A minibinder against a Streptomycetaceae GST N-terminal domain-containing protein

The surface covered by the binder consisted of several β-strands and their neighbouring loops on a GST N-terminal domain-containing protein from Streptomycetaceae. It offered exposed backbone for strand pairing and a mixture of polar and hydrophobic side chains. Nothing was tested experimentally, and all structures and effects on binding were computed.

Target sequence: MYPSKIVTAAVLAAATAATLATAGTATAAAARTGNQPVEVVRPGQVVDTGHGVDLQLNRTDRCLGTPVAWSCKSVVDGNQPPGTVSVQTQGDATGTVYSPLYIGSGKAARMTVTEDGVTYDVQVVTLPGSPGYATGWAWGAPQSDLNDIPQVTVFDRSGAVLAQS

Starting sequence of the 68-residue binder: MFIRVRIKDKWILLEIEEDSDGRFRVKVEVNGVVLKELILDEEELRKLIKMFAKGENEDKFVKDIKKR

Structure prediction before any mutation:
């Protein structure tokens, strides 16, 4: 059984890229008030996002990728300033994963990624306590234009924007 | 496959294709402009991706790529 990917896609079939994420139709679209639960993992725990792509959260960095293309970004070295969100996008002919990275003291509860009018709800992932960051993943269709830059928005539990790119 | 990272007003794109002899063709682009094309074996690719993702900053990565 595929664990989090299938469950997320099935539960949010209208919200994730593998399902009905057409404009304005998803029950988990950004305009909907429903939130996916934030997934809390242990430091070093590997999250299988699907398509051979793993996500791993450590105390001082977040890693994403495949065995040959494993990419870890520090959350403590100041390269990405606190209060901001970045996004790593990765894909091939089978699909595209979007992985936002919010660094800051806010408690991220929801993240969205918008590209070409399609909005994806991110499965938010973080560590216990106050780690100073949150990340996540959402799968979408294969990209044909690699120069498209997604917009990312991070919300707290009240719906207030913590960061936006 | 590709890997793209955006922070603020800069984005870096790696386009990676494996050839038939197990080597990798890597095109490095910054804000839509190709900086370099490399032919790497798997170990060199892992090092490039580690340098790309280390998070020192995008300017250092670009500077290091230009030296190659």
């Amino acid at each position: 059984m595929y664990p989090s990917k299938i469950v997320t896609a099935a539960v949010l079939a209208a919200a994730t890229a593998a399902t009905l994420a057409t404009a304005g139709t998803a029950t988990a679209a950004a305009a909907r008030t429903g939130n996916q639960p934030v997934e809390v993992v242990r430091p070093g725990q590997v999250v299988d996002t699907g398509h051979g792509v793993d996500l791993q959260l450590n105390r001082t960095d977040r890693c994403l990728g495949t065995p040959v293309a494993w990419s870890c970004k520090s959350v403590v070295d100041g390269n990405q300033p606190p209060g901001t969100v970045s996004v790593q996008t990765q894909g091939d002919a089978t699909g595209t994963v979007y992985s936002p990275l919010y660094i800051g003291s806010g408690k991220a509860a929801r993240m969205t990624v918008t590209e070409d009018g399609v909005t994806y709800d991110v499965q938010v992932v973080t560590l216990p306590g106050s780690p100073g960051y949150a990340t996540g993943w959402a799968w979408g269709a294969p990209q044909s234009d690699l120069n498209d830059i997604p917009q990312v928005t991070v919300f707290d539990r009240s719906g207030a924007v913590l960061a936006q790119s | 496959m590709f890997i793209r990272v955006r922070i603020k007003d800069k984005w870096i794109l790696l386009e990676i294709e494996e050839d038939s002899d197990g080597r990798f063709r890597v095109k490095v682009e910054v804000n839509g402009v190709v900086l370099k094309e490399l032919i790497l074996d798997e170990e060199e690719l892992r090092k490039l991706i580690k340098m790309f993702a280390k998070g020192e900053n995008e300017d250092k990565f670009v500077k290091d790529i230009k030296k190659r």

The binder's first strand paired with target Val87, Thr89 and Gly91, its second lay against the target loop around Leu146, and its helix ran along target Pro67 to Cys72. In each trial, a script made substitutions in the incumbent, meaning the best binder so far.

Trial 1 made Gly55Thr in a binder loop, where the glycine grazed target Lys73, Asp77 and Asn79. The substitution was predicted to be neutral for binding and was not kept. Threonine found no steady partner, suggesting that this position contributed little directly.

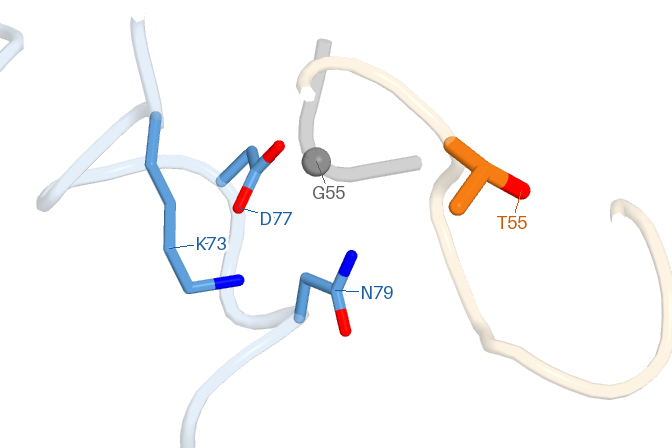
Gly55Thr is shown with the old residue in gray, the new one in orange, and target Lys73, Asp77 and Asn79 in blue. Each close-up shows one of several predicted models, with close polar atoms joined by dashes; some don't hold up in repeat predictions, and the text doesn't count them.

Trial 2 combined Ile49Asn and Glu56Tyr. The helical isoleucine had rested on target Ala69 and Ser71, and the loop glutamate's backbone had hydrogen-bonded to target Asn79. The modelled binder held on about as tightly as the incumbent, which stayed. Asn49 made only glancing contact, whereas Tyr56 packed against target Cys72 and bonded to its backbone, so a gain may have offset a loss.

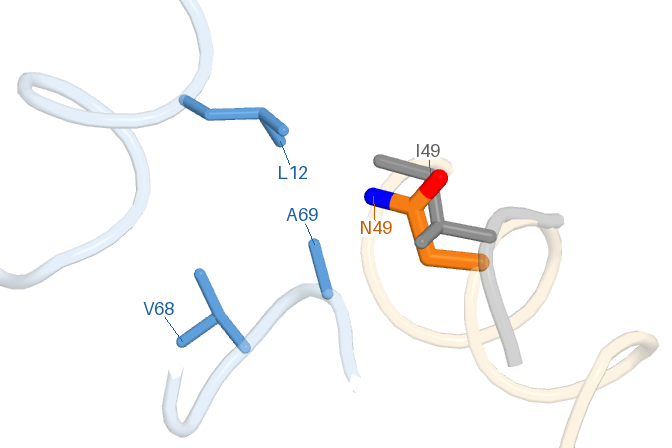
Ile49Asn is shown near target Val68 and Ala69, with the old binder superimposed on the new pose.

Trial 3 introduced Met1His, Phe2Leu and Ala53Trp. On the first strand, Met1 had touched target Ala69, and Phe2 had covered target Thr89 to Gly91 and Leu146. The helical Ala53 had met target Ser71 and Cys72. The predicted effect on binding was strongly unfavorable, and the set was discarded. The binder could not be placed reliably, leaving no contacts to interpret, although tryptophan may have been too bulky for the alanine's site.

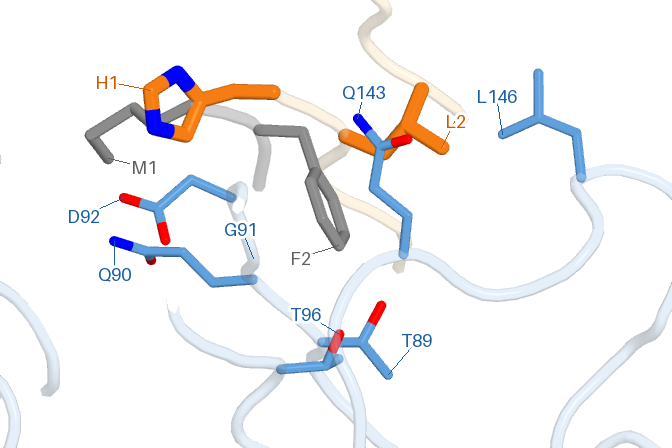
Phe2Leu and Met1His are shown with target Thr89, Gln90, Gly91, Asp92 and Leu146.

Trial 4 made Arg6Leu, Glu56Asp and Asn57Gly. Arg6 had paired its backbone with target Val87 and leaned on target Ile149, while both loop residues lay by target Asn79. The set was predicted to benefit binding and entered the incumbent. Leu6 preserved the arginine's contacts and added packing against Val87, while Asp56 lost the bond to Asn79. Leucine plausibly suited this hydrophobic patch better, but its contribution was not isolated.

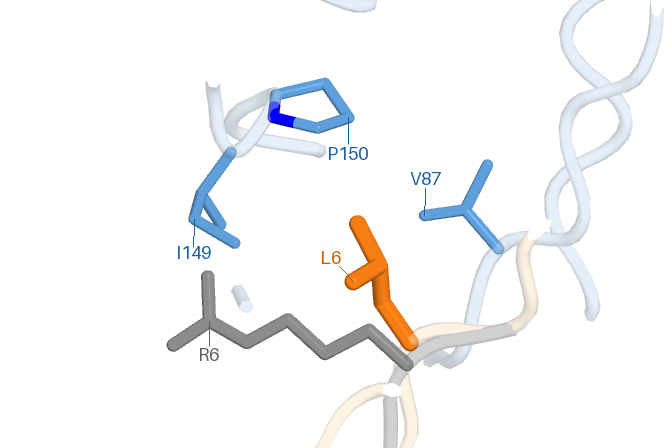
Arg6Leu is shown beside target Val87, Ile149 and Pro150.

Trial 5 paired Phe2Arg with Glu42Lys. The phenylalanine had lain against target Thr89 to Gly91, Gln143 and Leu146, and the helical glutamate against target Val68. The modelled binder held on more loosely than the incumbent and was dropped. Lys42 still met Val68, but Arg2 retained only the backbone bond to Gly91, making lost aromatic packing the likelier cause.

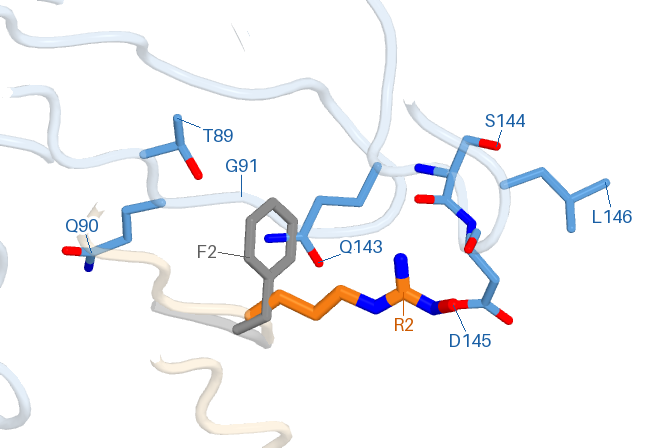
Phe2Arg is shown among target Thr89, Gln90, Gly91, Gln143 and Leu146.

Trial 6 introduced Leu6Val, Ile7Ser and Asp56Asn. Leu6 had contacted target Val87 and Ile149, its strand neighbour Ile7 had rested on target Gln80 and Ser86, and Asp56 had grazed target Asp77 and Asn79. The computed effect on binding was unfavorable, and the incumbent stood. Val6 kept the leucine's partners, while Ser7 had none, perhaps because serine was too small to reach them.

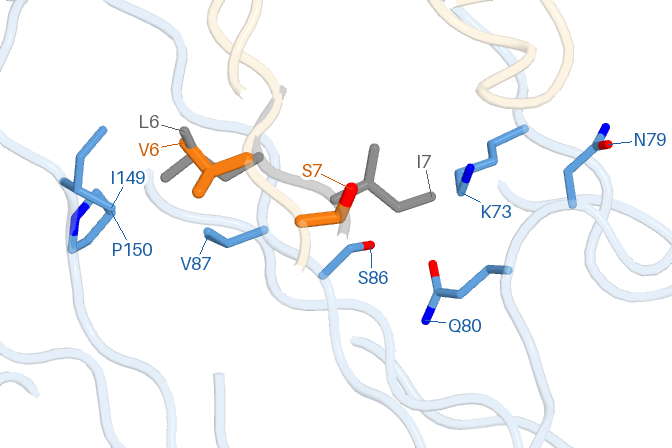
Leu6Val and Ile7Ser are shown with target Gln80, Ser86, Val87 and Ile149.

Trial 7 made Ala53Gly alone, removing a helix methyl group that had touched target Ser71. It was predicted to be beneficial for binding and was carried forward. Gly53 only brushed target Cys72 to Ser74, but the backbone of binder Asp56 gained a hydrogen bond to target Asn79. A smaller, more flexible residue may have let the adjoining loop settle against the target.

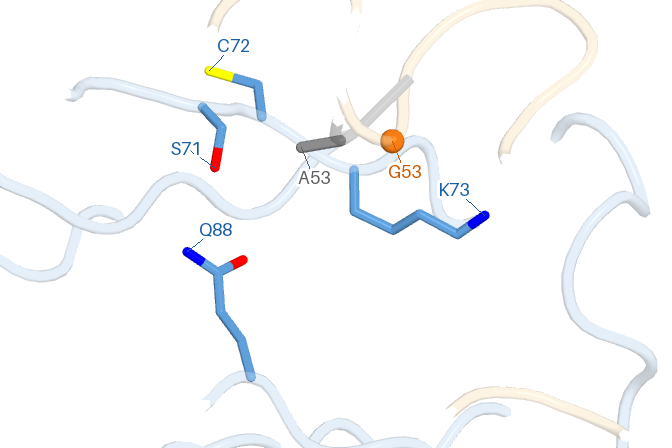
Ala53Gly is shown near target Ser71, Cys72, Lys73 and Gln88.

Trial 8 combined Ile7Glu and Arg68Met. Ile7 had rested on target Gln80 and Ser86, whereas the terminal arginine had no lasting target contact. The variant was expected to bind more loosely than the incumbent and was set aside. Glu7 kept both partners and formed a salt bridge with target Lys73, while binder Asp56 lost its bond to target Asn79. These opposing changes did not clearly explain the result.

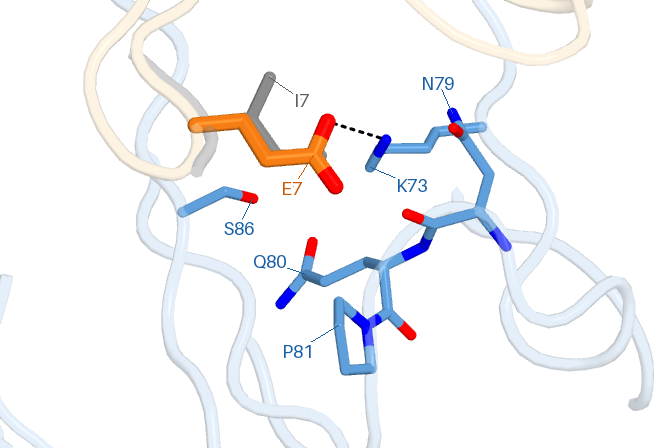
Ile7Glu is shown with target Lys73, Asn79, Gln80 and Ser86.

Trial 9 made Phe2Gly and Arg4Gln on the first strand. Phe2 had spanned the target's strand and Leu146 loop, while Arg4 had formed a salt bridge with target Glu115 and hydrogen bonds to the backbone of target Leu146 and Asp148. The predicted effect on binding was unfavorable, and neither was kept. Strand pairing survived, but the ring's packing vanished and Gln4 retained only the Asp148 bond of those polar links. Either loss could have been responsible.

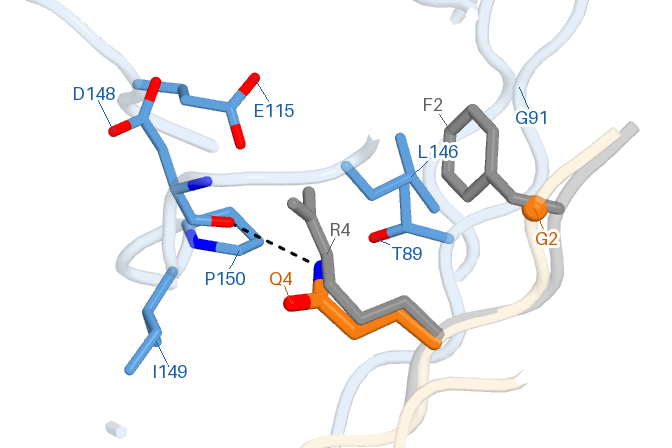
Arg4Gln and Phe2Gly are shown with target Thr89, Gly91, Glu115, Leu146 and Asp148.

Trial 10 made Ile49Ala, shortening a helix side chain that lay on target Ala69 and Trp70. This was predicted to be detrimental to binding and was rejected. Alanine reached Ala69 but no longer Trp70, suggesting that hydrophobic bulk helped here. The earlier tolerance of asparagine may have depended on the accompanying Tyr56.

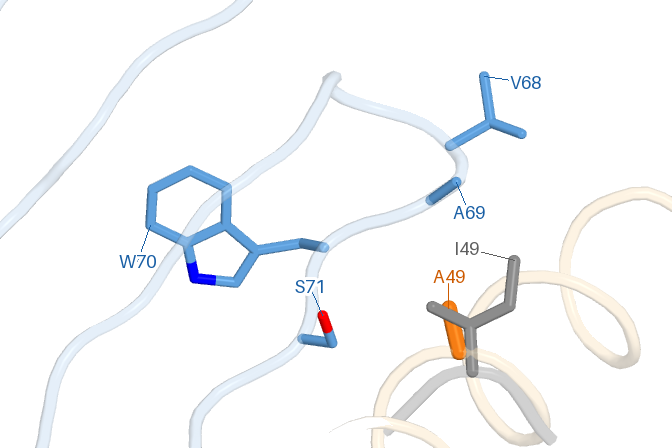
Ile49Ala is shown against target Val68, Ala69, Trp70 and Ser71.

Trial 11 introduced Val5Ser, Leu13Phe and Glu42Gln, in the first strand, second strand and helix. The original residues had touched target Gln88, Leu146 and Val68, respectively. The modelled binder held on far more loosely than the incumbent and was discarded. Phe13 still met Leu146, but the other two contacts faded, and binder Arg4 lost its bond to the Leu146 backbone. Serine favors β-structure less than valine and may have unsettled the pairing strand.

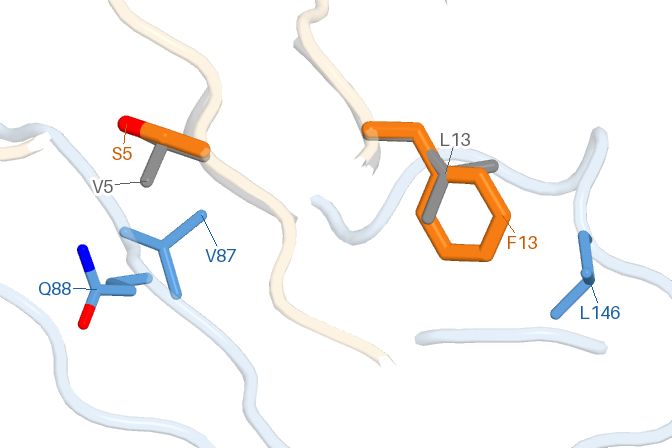
Val5Ser and Leu13Phe are shown with target Val87, Gln88 and Leu146.

Trial 12 made Ile49Lys, Phe52Tyr and Glu58Asp. Ile49 had covered target Ala69 and Trp70, the helical Phe52 had grazed target Ser71 and Cys72, and the loop residue Glu58 had formed a salt bridge with target Lys73. The computed effect on binding was strongly unfavorable, and the incumbent remained. Lys49 bonded to the backbone of target Val68 but left Trp70, and neither Tyr52 nor Asp58 held a steady contact. Reduced hydrophobic packing and the broken salt bridge may both have contributed.

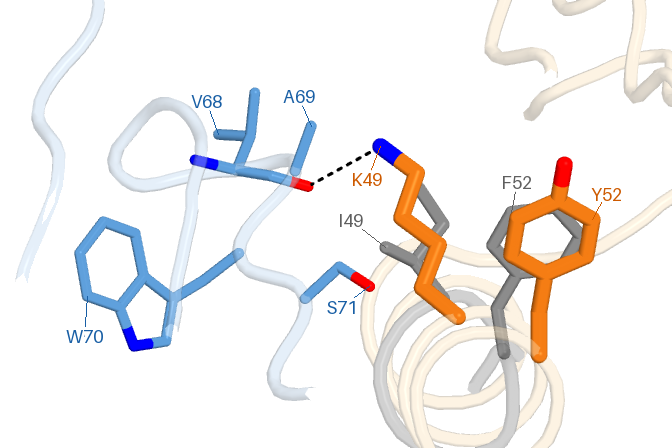
Ile49Lys and Phe52Tyr are shown beside target Val68 through Ser71.

Trial 13 paired Ile49Thr, again facing target Ala69 and Trp70, with Gly57Asn, a reversion where glycine had brushed target Asn79. The pair was predicted to impair binding and was not adopted. Thr49 packed only against Ala69, Asn57 remained peripheral, and binder Ile7 and Lys8 lost contacts with target Gln80 and Asn79, respectively. As with alanine, poorer packing at position 49 was a plausible cause.

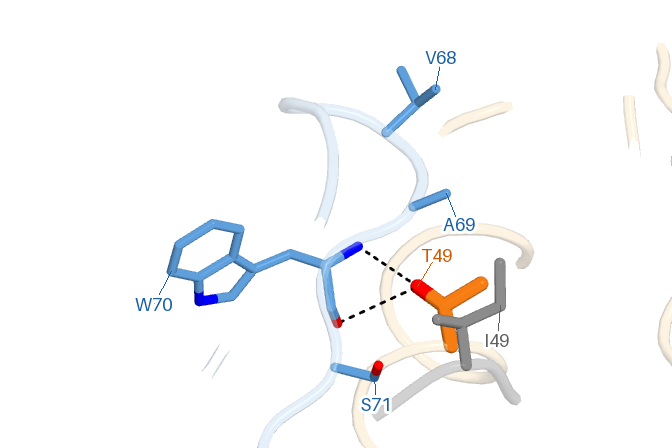
Ile49Thr is shown facing target Val68, Ala69, Trp70 and Ser71.

Trial 14 combined Ile7Glu with Trp11Met. Ile7 had contacted target Gln80 and Ser86, and the second-strand tryptophan had lain on target Asn147 and Ile149. The modelled binder held on more tightly than the incumbent and replaced it. Both new residues kept those partners, and Glu7 again formed a salt bridge with target Lys73. Since trial 8 had put Ile7Glu into the same incumbent, the difference lay with its companions. Flexible Met11 may have fitted the target loop better, or Met68 may have carried a cost.

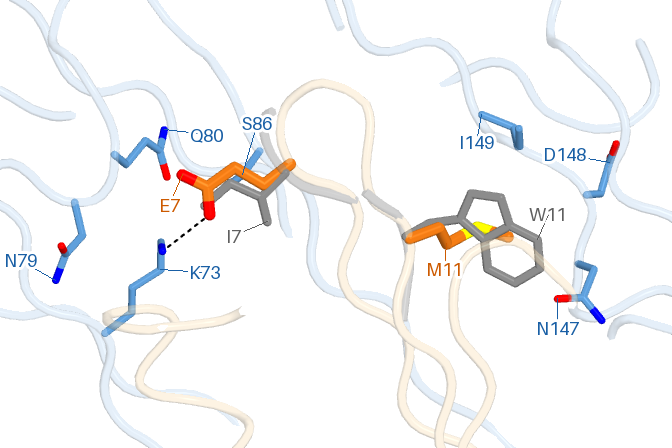
Ile7Glu and Trp11Met are shown with target Lys73, Gln80, Ser86, Asn147 and Ile149, with the old binder superimposed on the new pose.

Trial 15 made Leu13Ile and Arg46Leu. Leu13 had touched target Leu146, while the helical arginine had bonded to the backbone of target Pro67 and leaned on target Val68. The predicted effect on binding was essentially null, and neither was retained. Both packing contacts persisted without the hydrogen bond, which therefore appeared dispensable.

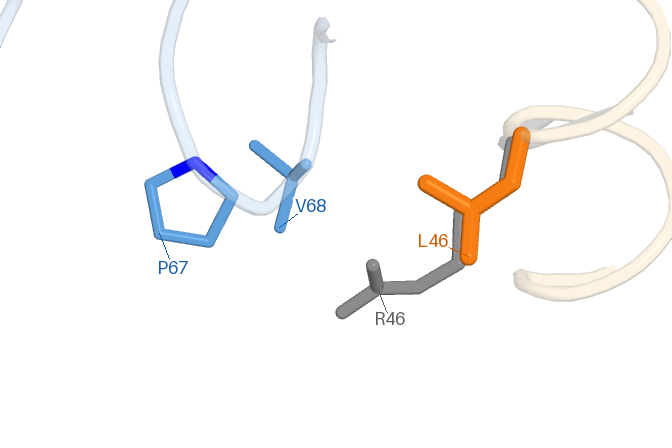
Arg46Leu is shown next to target Pro67 and Val68.

Trial 16 placed Glu15Phe and Glu18Phe in the second strand. Glu15 had rested against target Leu146, and Glu18 had no steady partner. The pair was predicted to be detrimental to binding and was dropped. Phe15 still met Leu146, Phe18 found nothing, and binder Met11 lost its contact with target Ile149. The rings probably added hydrophobic surface with little to bury it against.

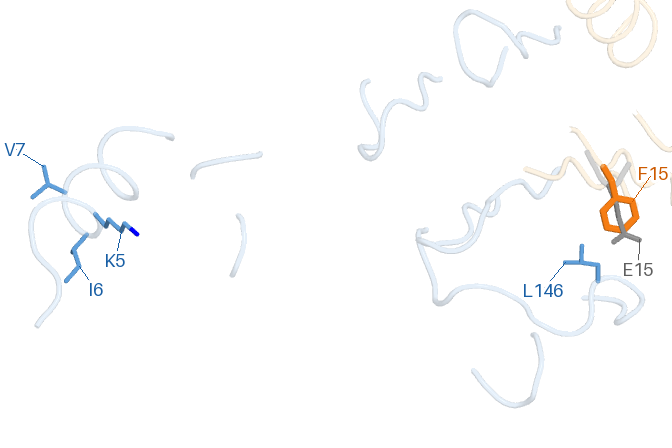
Glu15Phe is shown with target Lys5, Ile6, Val7 and Leu146.

Trial 17 introduced Lys8Arg and Glu17Leu. The loop lysine had grazed target Pro81, and the second-strand glutamate had made no lasting contact. The variant was expected to bind about as tightly as the incumbent, which stayed. Contacts were unchanged, consistent with both positions lying outside the main interface.

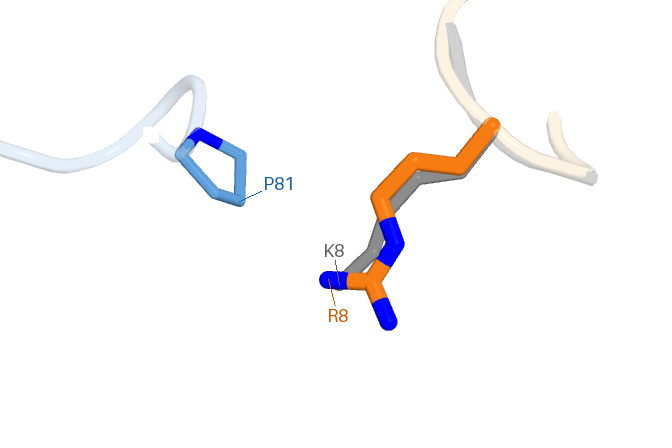
Lys8Arg is shown beside target Pro81.

Trial 18 made Met1Ser, Glu7Leu and Ile49Val. Met1 had skimmed target Ala69, Gly91 and Asp92, Glu7 had engaged target Lys73, Gln80 and Ser86, and Ile49 had rested on target Ala69. The computed effect on binding was negligible, and the set was not kept. Ser1 stayed marginal, Leu7 retained the packing without the salt bridge, and Val49 met target Ala69 and Trp70. Preserved packing, with a regained bond from binder Lys8 to target Asn79, may have made up for the missing charge.

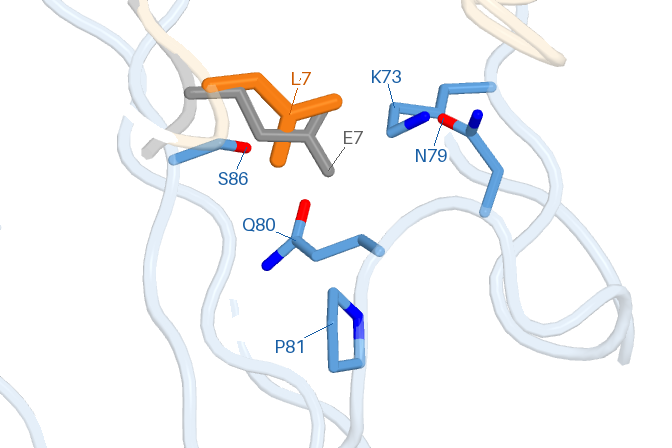
Glu7Leu is shown among target Lys73, Asn79, Gln80 and Ser86.

Trial 19 combined Lys50Glu in the helix with Gly55Asp in the following loop. The lysine had brushed target Trp70, and the glycine target Lys73 and Asn79. The pair was predicted to benefit binding and was adopted. Glu50 still only grazed Trp70, Asp55 had no steady partner, and binder Arg46 lost its contacts with target Pro67 and Val68. The contacts did not explain the gain, which might have reflected added negative charge or an altered loop conformation.

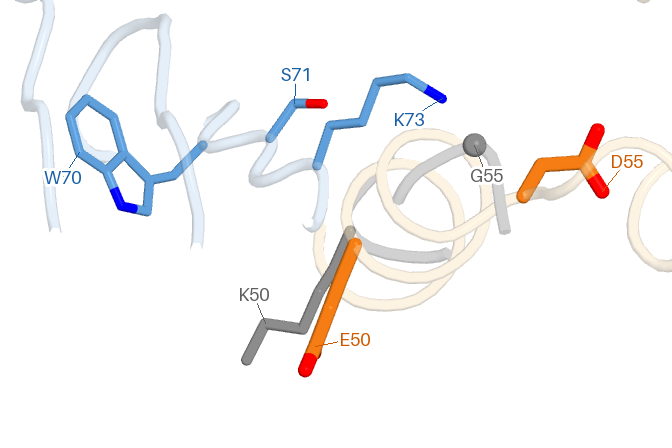
Gly55Asp and Lys50Glu are shown with target Trp70, Ser71 and Lys73.

The design from trial 19 was the best overall, with a confidently modelled interface and far better predicted binding than the start. It carried Arg6Leu, Ile7Glu, Trp11Met, Lys50Glu, Ala53Gly, Gly55Asp, Glu56Asp and Asn57Gly.

Final binder sequence: MFIRVLEKDKMILLEIEEDSDGRFRVKVEVNGVVLKELILDEEELRKLIEMFGKDDGEDKFVKDIKKR

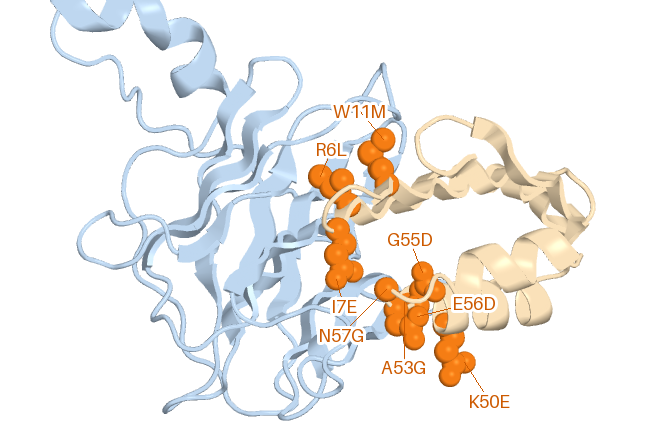
The final complex is shown with the target in pale blue, the binder in pale orange, and side chains that differ from the start as orange spheres.

Overall, the predictions favored a binder whose first strand paired, through positions 2, 4 and 6, with target Gly91, Thr89 and Val87. The preferred strand had an aromatic ring at position 2, an arginine at 4 reaching target Glu115 and the nearby loop backbone, a valine at 5 against target Gln88, and a leucine at 6 on target Val87, Ile149 and Pro150. Position 7 suited a side chain long enough to reach target Gln80 and Ser86, with the salt bridge to target Lys73 apparently optional. On the second strand, methionine at 11 and leucine or isoleucine at 13 covered the target loop from Leu146 to Ile149.

On the binder's helix, the predictions favored isoleucine or valine at 49 against target Ala69 and glycine at 53, with acidic residues at 50 and in the adjoining loop. They disfavored designs that removed Phe2 or Arg4, put serine at 5 or 7, or placed phenylalanines at 15 and 18, as well as those with a small or polar residue at 49 and no compensating gain. Only the preferences for glycine over alanine at 53 and isoleucine over alanine at 49 rested on single substitutions, and the others were inferred from changes made together.